# Tracing a minibinder across a SUKH-4 immunity protein

The surface this binder covers, on the SUKH-4 immunity protein of *Deinococcus peraridilitoris*, is a patchwork of helices, strands and loops. It exposes leucines and aromatic rings among acidic side chains and backbone groups available for hydrogen bonding. The 94-residue minibinder lays its second helix across this ground.

Target sequence: MHEGEFVRQLRQVTPSVHDLVSRGLSAELASEVIRGYSIHPKSRIVASGMQDPLVRLIENYDLSNFHLADVTFPKEVECGRWGCVVGHYAGDDLVRRASDGSVFLMELGTTGHALYECAESGDKFLDALLRSAQFFGRSLASDQLEARRMVRECTALAGGERYARFYNSLIGCSSLELN

Starting binder: RDDDDRDMRRKFDRIEEAARDLRRALGDDNPELIADLAYLLREARGRFLLAMEAPEGRRERVAGVLERVRDVARERAGRHPAFRDLADAIDDFL

Predicted structure:
């Protein structure tokens, strides 16, 4: 999907504090979770000319206070030897490869070692992330079957089984549920 | 590396088992607490799975979330042994 549609749909699936409390979370934790759903249009846009929707998302929107689970976004796109940093996951860099536009998780401080392959392209990464956001907004303590279905759906949207390990990590299966 | 991986997996499995035992012991008595712990442990599992892919700093990747769960459990250790068991399993991992 393109960047504007991603933001629009993400806002539609954002839970309220009331929604999270009604599902059982404390007000304190619910408020903490909701603070990570902050996306604002930038007042000044510097277009790079790149057609990639993930790059354009960062260029057009301030996501510096946004997090979806452990996924965060930089204020600006910074490019280097391996490609452009388009996000972070649990402290490691999400990098869009210059060679093919795929998204991978690069170990922080390394020279291109992939911890995970994440998506075939930037638009597919946004598709998969939006689907995971729908899951997090609807289920706080998911059963094992629902979590596995979500991993399969996100993996398919990302481009196939090559990307499954990232979504298994992102979504996770709770051991507190009946397995 | 392989021995350390097996040890970390075994210890993390004990944390998850202790969390299941706690849920079973509390039943419906503390739904808010169980929901908060389930949320945090899902995050911890995601970080643990990532940590198993990393060559270095693996426990550190999970420590912050696990310490939060441990502190919640330790505060309540006097209420039921299952809270102490969860906190002890986390300390053993860390």
């Amino acid at each position: 999907m393109h960047e504007g549609e991603f933001v629009r749909q993400l806002r539609q699936v954002t839970p309220s504090v009331h929604d999270l409390v009604s599902r059982g979370l404390s007000a304190e934790l619910a408020s903490e979770v909701i603070r990570g759903y902050s996306i604002h249009p930038k007042s000044r846009i510097v277009a790079s000319g790149m057609q990639d929707p993930l790059v354009r998302l960062i260029e057009n929107y301030d996501l510096s206070n946004f997090h979806l689970a452990d996924v965060t976004f930089p204020k600006e796109v910074e490019c280097g030897r391996w490609g452009c940093v388009v996000g972070h996951y649990a402290g490691d860099d999400l990098v869009r490869r210059a060679s093919d536009g795929s998204v991978f998780l690069m170990e922080l401080g390394t020279t291109g070692h992939a911890l995970y392959e994440c998506a075939e392209s930037g638009d597919k990464f946004l598709d998969a992330l939006l689907r995971s956001a729908q899951f997090f907004g609807r289920s706080l303590a998911s059963d094992q079957l629902e979590a596995r279905r979500m991993v399969r759906e996100c993996t398919a949207l990302a481009g196939g089984e090559r990307y499954a390990r990232f979504y298994n990590s992102l979504i996770g299966c709770s051991s507190l549920e009946l397995n | 590396r392989d021995d350390d991986d097996r040890d970390m997996r075994r210890k993390f499995d004990r944390i998850e088992e202790a969390a299941r035992d706690l849920r079973r012991a509390l039943g419906d008595d503390n739904p808010e607490l169980i929901a908060d712990l389930a949320y945090l442990l899902r995050e911890a599992r995601g970080r643990f799975l990532l940590a198993m892919e990393a060559p270095e700093g693996r426990r550190e990747r999970v420590a912050g979330v696990l310490e939060r769960v441990r502190d919640v459990a330790r505060e309540r250790a006097g209420r039921h042994p299952a809270f102490r068991d969860l906190a002890d399993a986390i300390d053993d991992f860390l």

The structures here are predicted, and each binding outcome is computed from them rather than measured. Every mutant is made from the best design so far, called the parent, and compared with it. Replacements are always in the binder.

## 1. R23K

With R23K, in helix 1, the design is predicted to bind about as well as the parent. The arginine has no consistent contact with the target. The lysine lies along target L176, E177 and L178 and hydrogen bonds to the backbone of the latter two. These residues sit near the chain end, where flexibility may make contacts worth little. R23 stays.

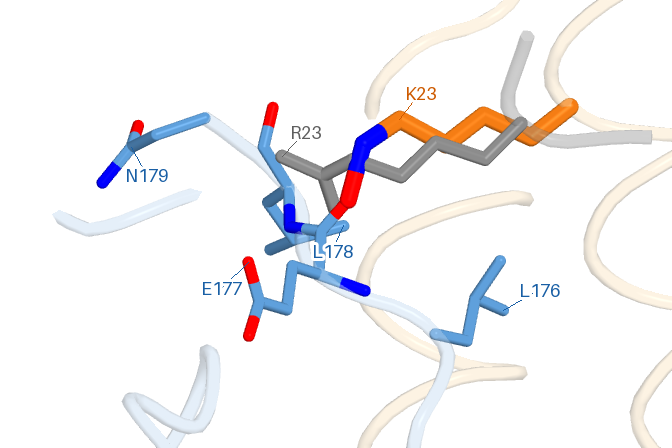
R23K beside target L176, E177 and L178, with the old side chain gray, the new one orange and target residues blue. In every panel, a dashed line is a polar contact in that particular model; the discussion ignores those that don't recur across predictions.

## 2. L50P

L50P, in helix 2, is expected to be a much weaker binder. The leucine nestles against Y89, L115 and Y116 on the target's strands, and its backbone hydrogen bonds to Y116. The mutant cannot be placed reliably on the target. Proline probably both distorts the helix and leaves this hydrophobic patch poorly covered, and L50 is retained.

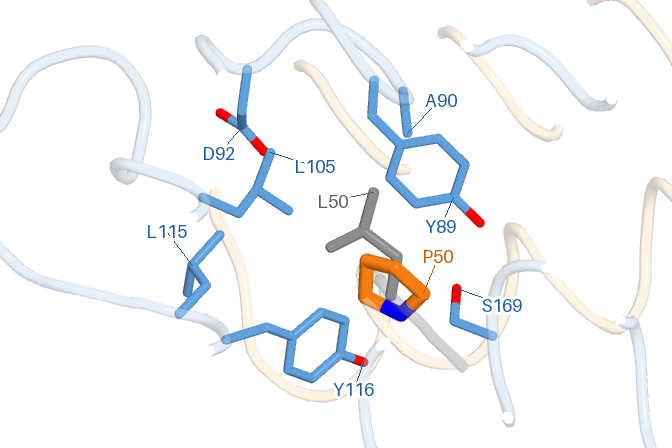
L50P with target Y89, L105, L115 and Y116.

## 3. R42F/G46Q

The helix 2 pair R42F/G46Q is predicted to bind far worse. In the parent, R42 rests against target F136, and the backbone of G46 hydrogen bonds to target S169. No dependable binding arrangement emerges for the mutant. Glutamine may crowd a close approach that glycine permits, or phenylalanine may fail to stand in for arginine. The effects cannot be separated, and both replacements are dropped.

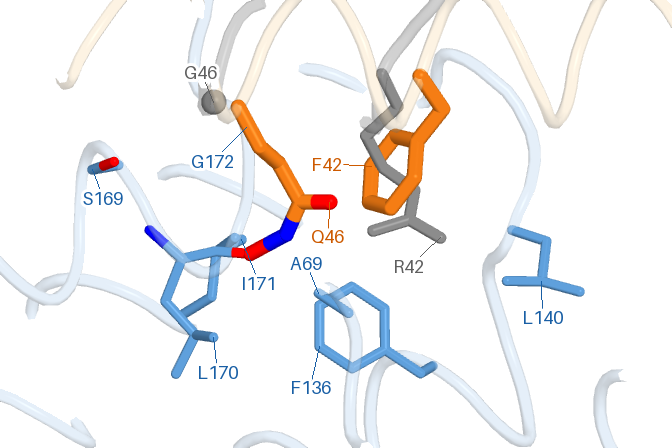
R42F/G46Q with target F136, L140, S169 and I171.

## 4. E32Q

E32Q, early in helix 2, leaves predicted binding essentially unchanged. The glutamate touches target S26. Glutamine keeps that contact, leans against target L25 and hydrogen bonds to its backbone. An exposed hydrogen bond competes with water, which may explain the lack of benefit. The parent stands.

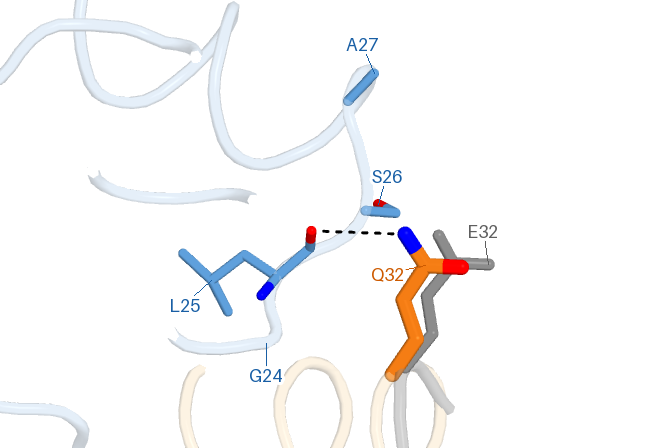
E32Q beside target L25 and S26.

## 5. E53R

E53R, at the end of helix 2, is expected to be a stronger binder. The glutamate lies against target Y116 and forms a salt bridge with target R165. Arginine keeps the Y116 contact and hydrogen bonds to the backbone of target L115, though it puts a positive charge near R165. Elsewhere, binder R42 gains contact with F135 and binder E43 with D70, while binder L49 loses its backbone bond to Y116.

Reaching the L115 backbone with a long hydrogen-bond donor seems to outweigh the lost salt bridge. This mutant becomes the parent.

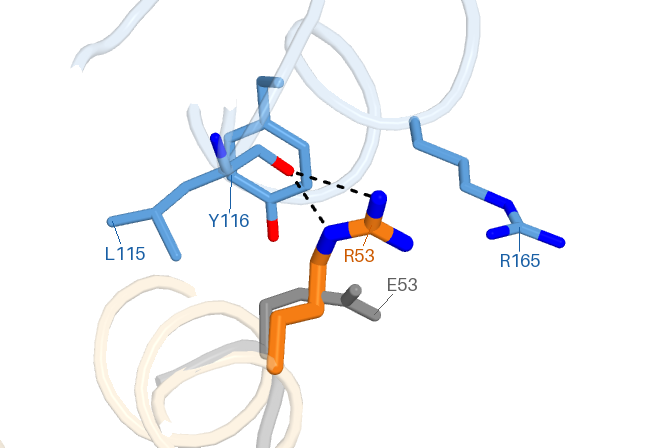
E53R with target L115, Y116 and R165.

## 6. R42K

R42K, midway along helix 2, is predicted to bind much worse. In this parent, the arginine fits against target F135, F136, I171 and G172 and hydrogen bonds to the backbone of L140. Lysine only grazes that site and lacks the bond. Because the charge is conserved, the likely requirement is arginine's reach and its broad, flat guanidinium group. R42 remains.

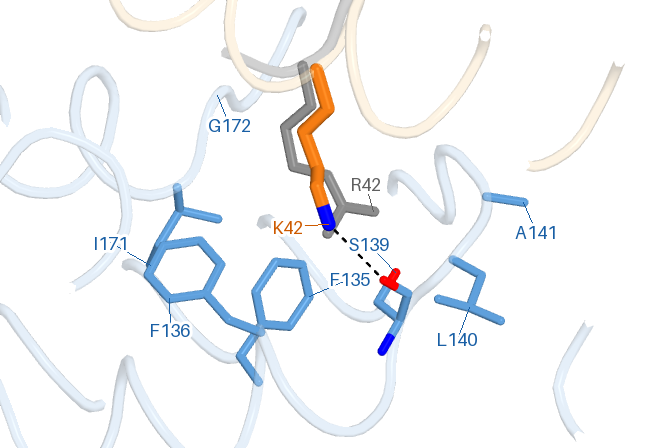
R42K with target F135, F136, L140, I171 and G172.

## 7. R53Q

With R53Q at the end of helix 2, the design is expected to be a weaker binder. Glutamine still touches target Y116, exchanges the like-charge encounter with R165 for a hydrogen bond, and restores binder L49's backbone bond to Y116. However, the bond to the L115 backbone is gone. Both glutamate and glutamine engage R165 yet trail arginine, suggesting that L115 is the more valuable partner. R53 is kept.

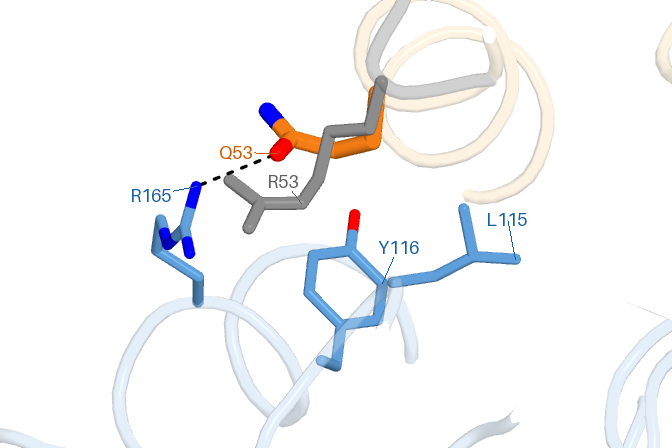
R53Q with target L115, Y116 and R165.

## 8. P55R

P55R, in the loop after helix 2, is predicted to bind better. Proline simply touches target E107. The arginine lies against target H113, and the backbones of both R55 and neighbouring binder E56 now hydrogen bond to E107. No salt bridge from R55 appears, so the benefit may come from removing proline, which restricts the loop and has no backbone NH to donate. The replacement is carried forward.

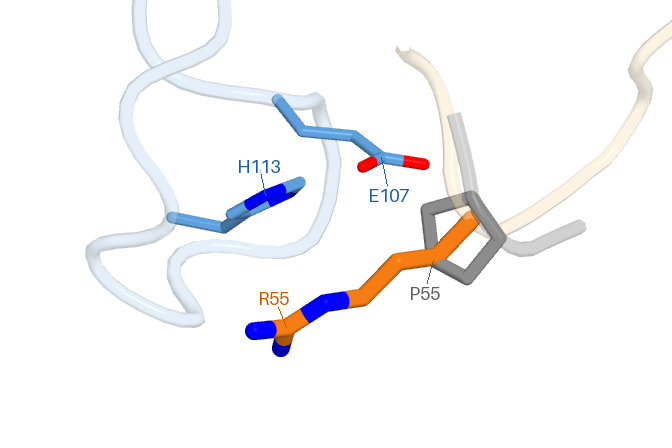
P55R beside target E107 and H113.

## 9. R42G

A far weaker binder is expected from R42G in helix 2. Arginine's contacts with target F136 and I171 vanish, and the binder shifts so that the glycine merely brushes target Q144. Binder A35 loses contact with L25, and binder E43 and R47 no longer rest against D70. R42 appears to hold the whole helix in register, although glycine may also loosen the helix itself. The parent is unchanged.

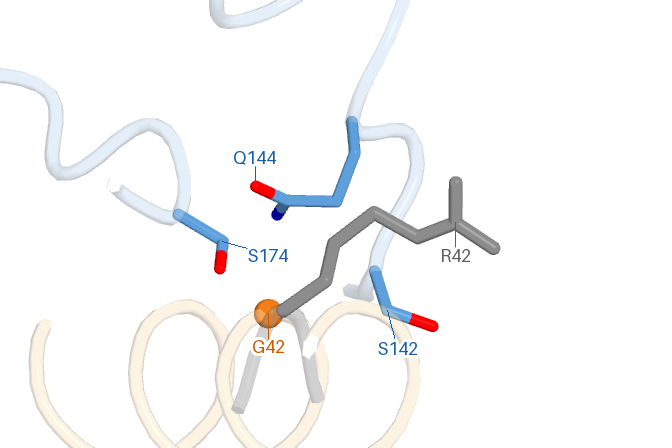
R42G with target S142, Q144 and S174, the parent overlaid on the mutant's pose.

## 10. E43L/R74E

E43L/R74E, in helices 2 and 3 respectively, is expected to be a stronger binder. E43 presses its negative charge close to target D70, whereas leucine removes that repulsion and settles against target A69. Position 74 makes no lasting target contact with either side chain. Meanwhile binder R55 gains contact with E107, and binder R45 loses contact with S174.

Relief of the charge conflict is the plausible explanation, but neither replacement is tested alone. Both enter the parent.

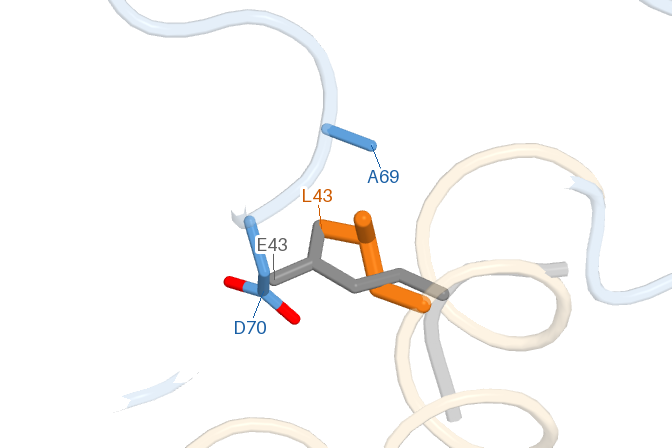
E43L beside target A69 and D70.

## 11. R53I

R53I, at the end of helix 2, is predicted to bind far worse. The parent's arginine lies across target L115 and Y116 while hydrogen bonding to the L115 backbone. With isoleucine, the modelled complex is too uncertain to read contacts from. A short, branched side chain with no donor presumably cannot do arginine's job, even beside hydrophobic neighbours. R53 stays.

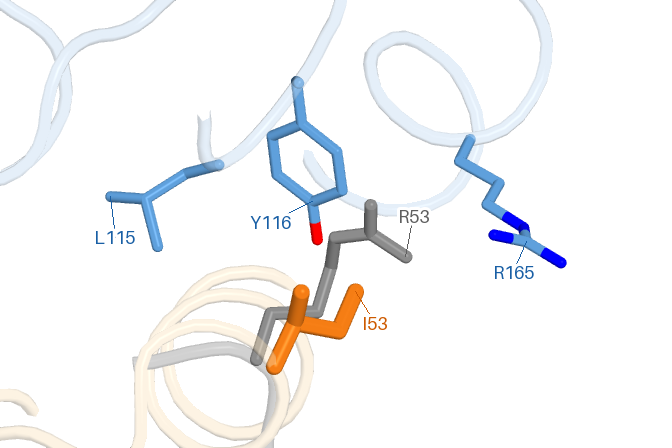
R53I with target L115, Y116 and R165, the mutant overlaid on the parent's pose.

## 12. R55I/R61L

R55I/R61L, in the loop and helix 3, is expected to bind much like the parent. Isoleucine preserves the backbone bond to target E107 and the contact with H113, consistent with the backbone mattering most at position 55. Leucine gives up R61's salt bridges to target D92 and E107 and touches A90 instead. Binder R58 takes over those bridges, which may mask the loss. Neither replacement is adopted.

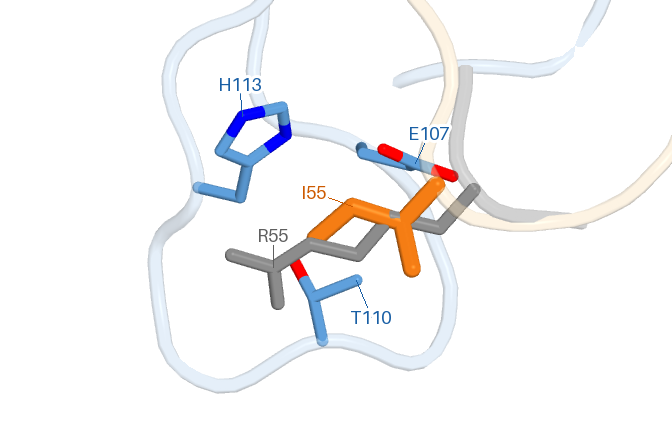
R55I with target E107, T110 and H113.

## 13. R47H

With R47H, in helix 2, the design is predicted to bind much worse. Arginine lies against target D70 and forms a salt bridge with it. Histidine still touches and hydrogen bonds to D70, and also contacts target A90, but it is shorter and mostly uncharged at neutral pH. A neutral hydrogen bond seems a poor substitute for this charge pair. R47 is retained.

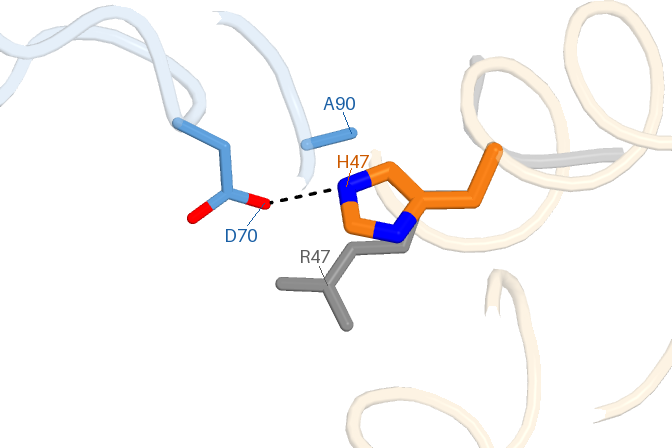
R47H beside target D70 and A90.

## 14. I34V

I34V, in helix 2, makes no appreciable difference to predicted binding. Isoleucine only skims target L176, and the smaller valine has no regular target contact, so there is probably little to lose. Binder R45 gains a bond to the G172 backbone and a contact with S174, without evident benefit. I34 remains.

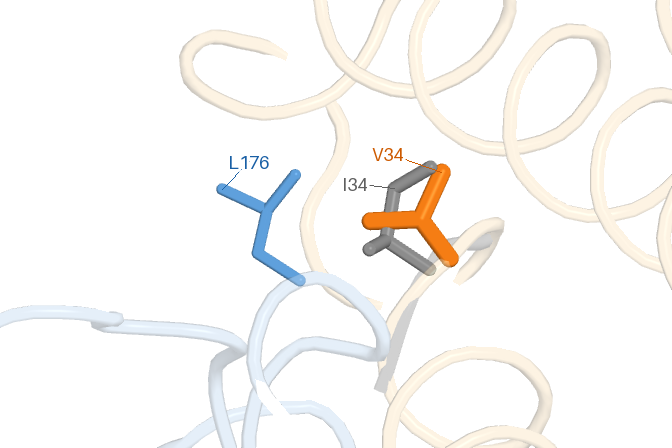
I34V near target L176.

## 15. R53Y

R53Y, at the end of helix 2, is expected to be a much weaker binder. The binder moves to a different position, and the tyrosine finds no stable partner in place of target L115 and Y116. Tyrosine can donate a hydrogen bond, but its rigid ring probably cannot follow arginine's path to the L115 backbone. The parent is kept.

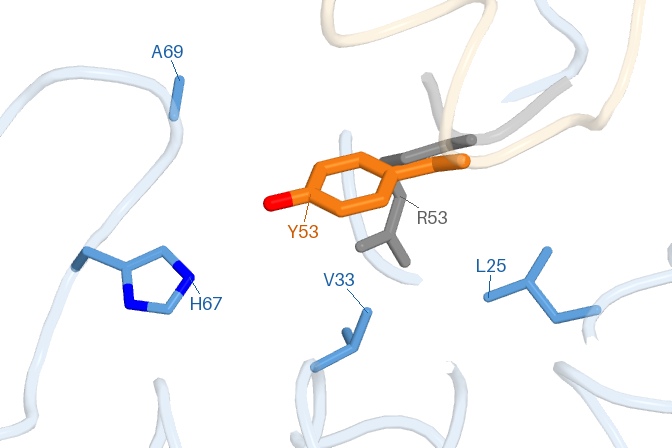
R53Y with target L25, V33, H67 and A69, the parent overlaid on the mutant's pose.

## What this target asks of a binder

The best design is mutant 10, which carries E43L/E53R/P55R/R74E. It is predicted to bind far better than the start, and its interface is modelled with confidence.

Final binder: RDDDDRDMRRKFDRIEEAARDLRRALGDDNPELIADLAYLLRLARGRFLLAMRAREGRRERVAGVLERVRDVAEERAGRHPAFRDLADAIDDFL

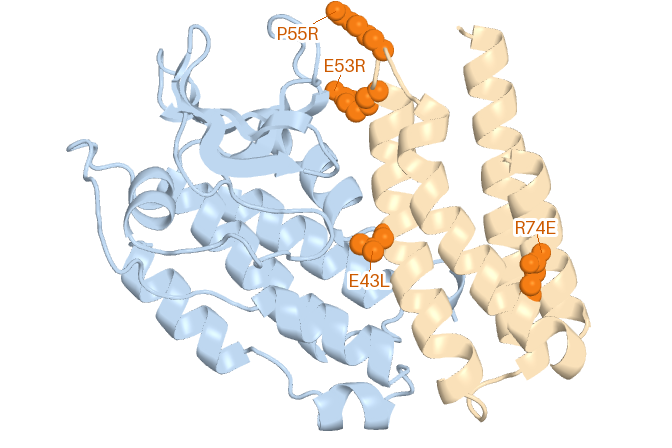
The final complex, with the target pale blue, the binder pale orange and side chains that differ from the start as orange spheres.

The predictions favor an interface carried by helix 2, with arginine at three binder positions: 42 against target F135, F136 and I171, 47 paired with D70, and 53 reaching the L115 backbone. Every substitute tried for these arginines fares worse. Leucine at 50 suits the target's Y89, L115 and Y116 patch, and glycine at 46 is prudent to keep, though it is never changed alone.

Around this core, the predictions favor a non-proline residue at 55, letting the loop backbone bond to E107. They also favor leucine over glutamate at 43, beside A69 and D70, with the caveat that R74E accompanies it. Conservative replacements at 23, 32 and 34 make little difference. The things to avoid are proline at 50, probably a negative charge next to D70, and any exchange of the anchoring arginines, even for a side chain that keeps the charge or gains other contacts.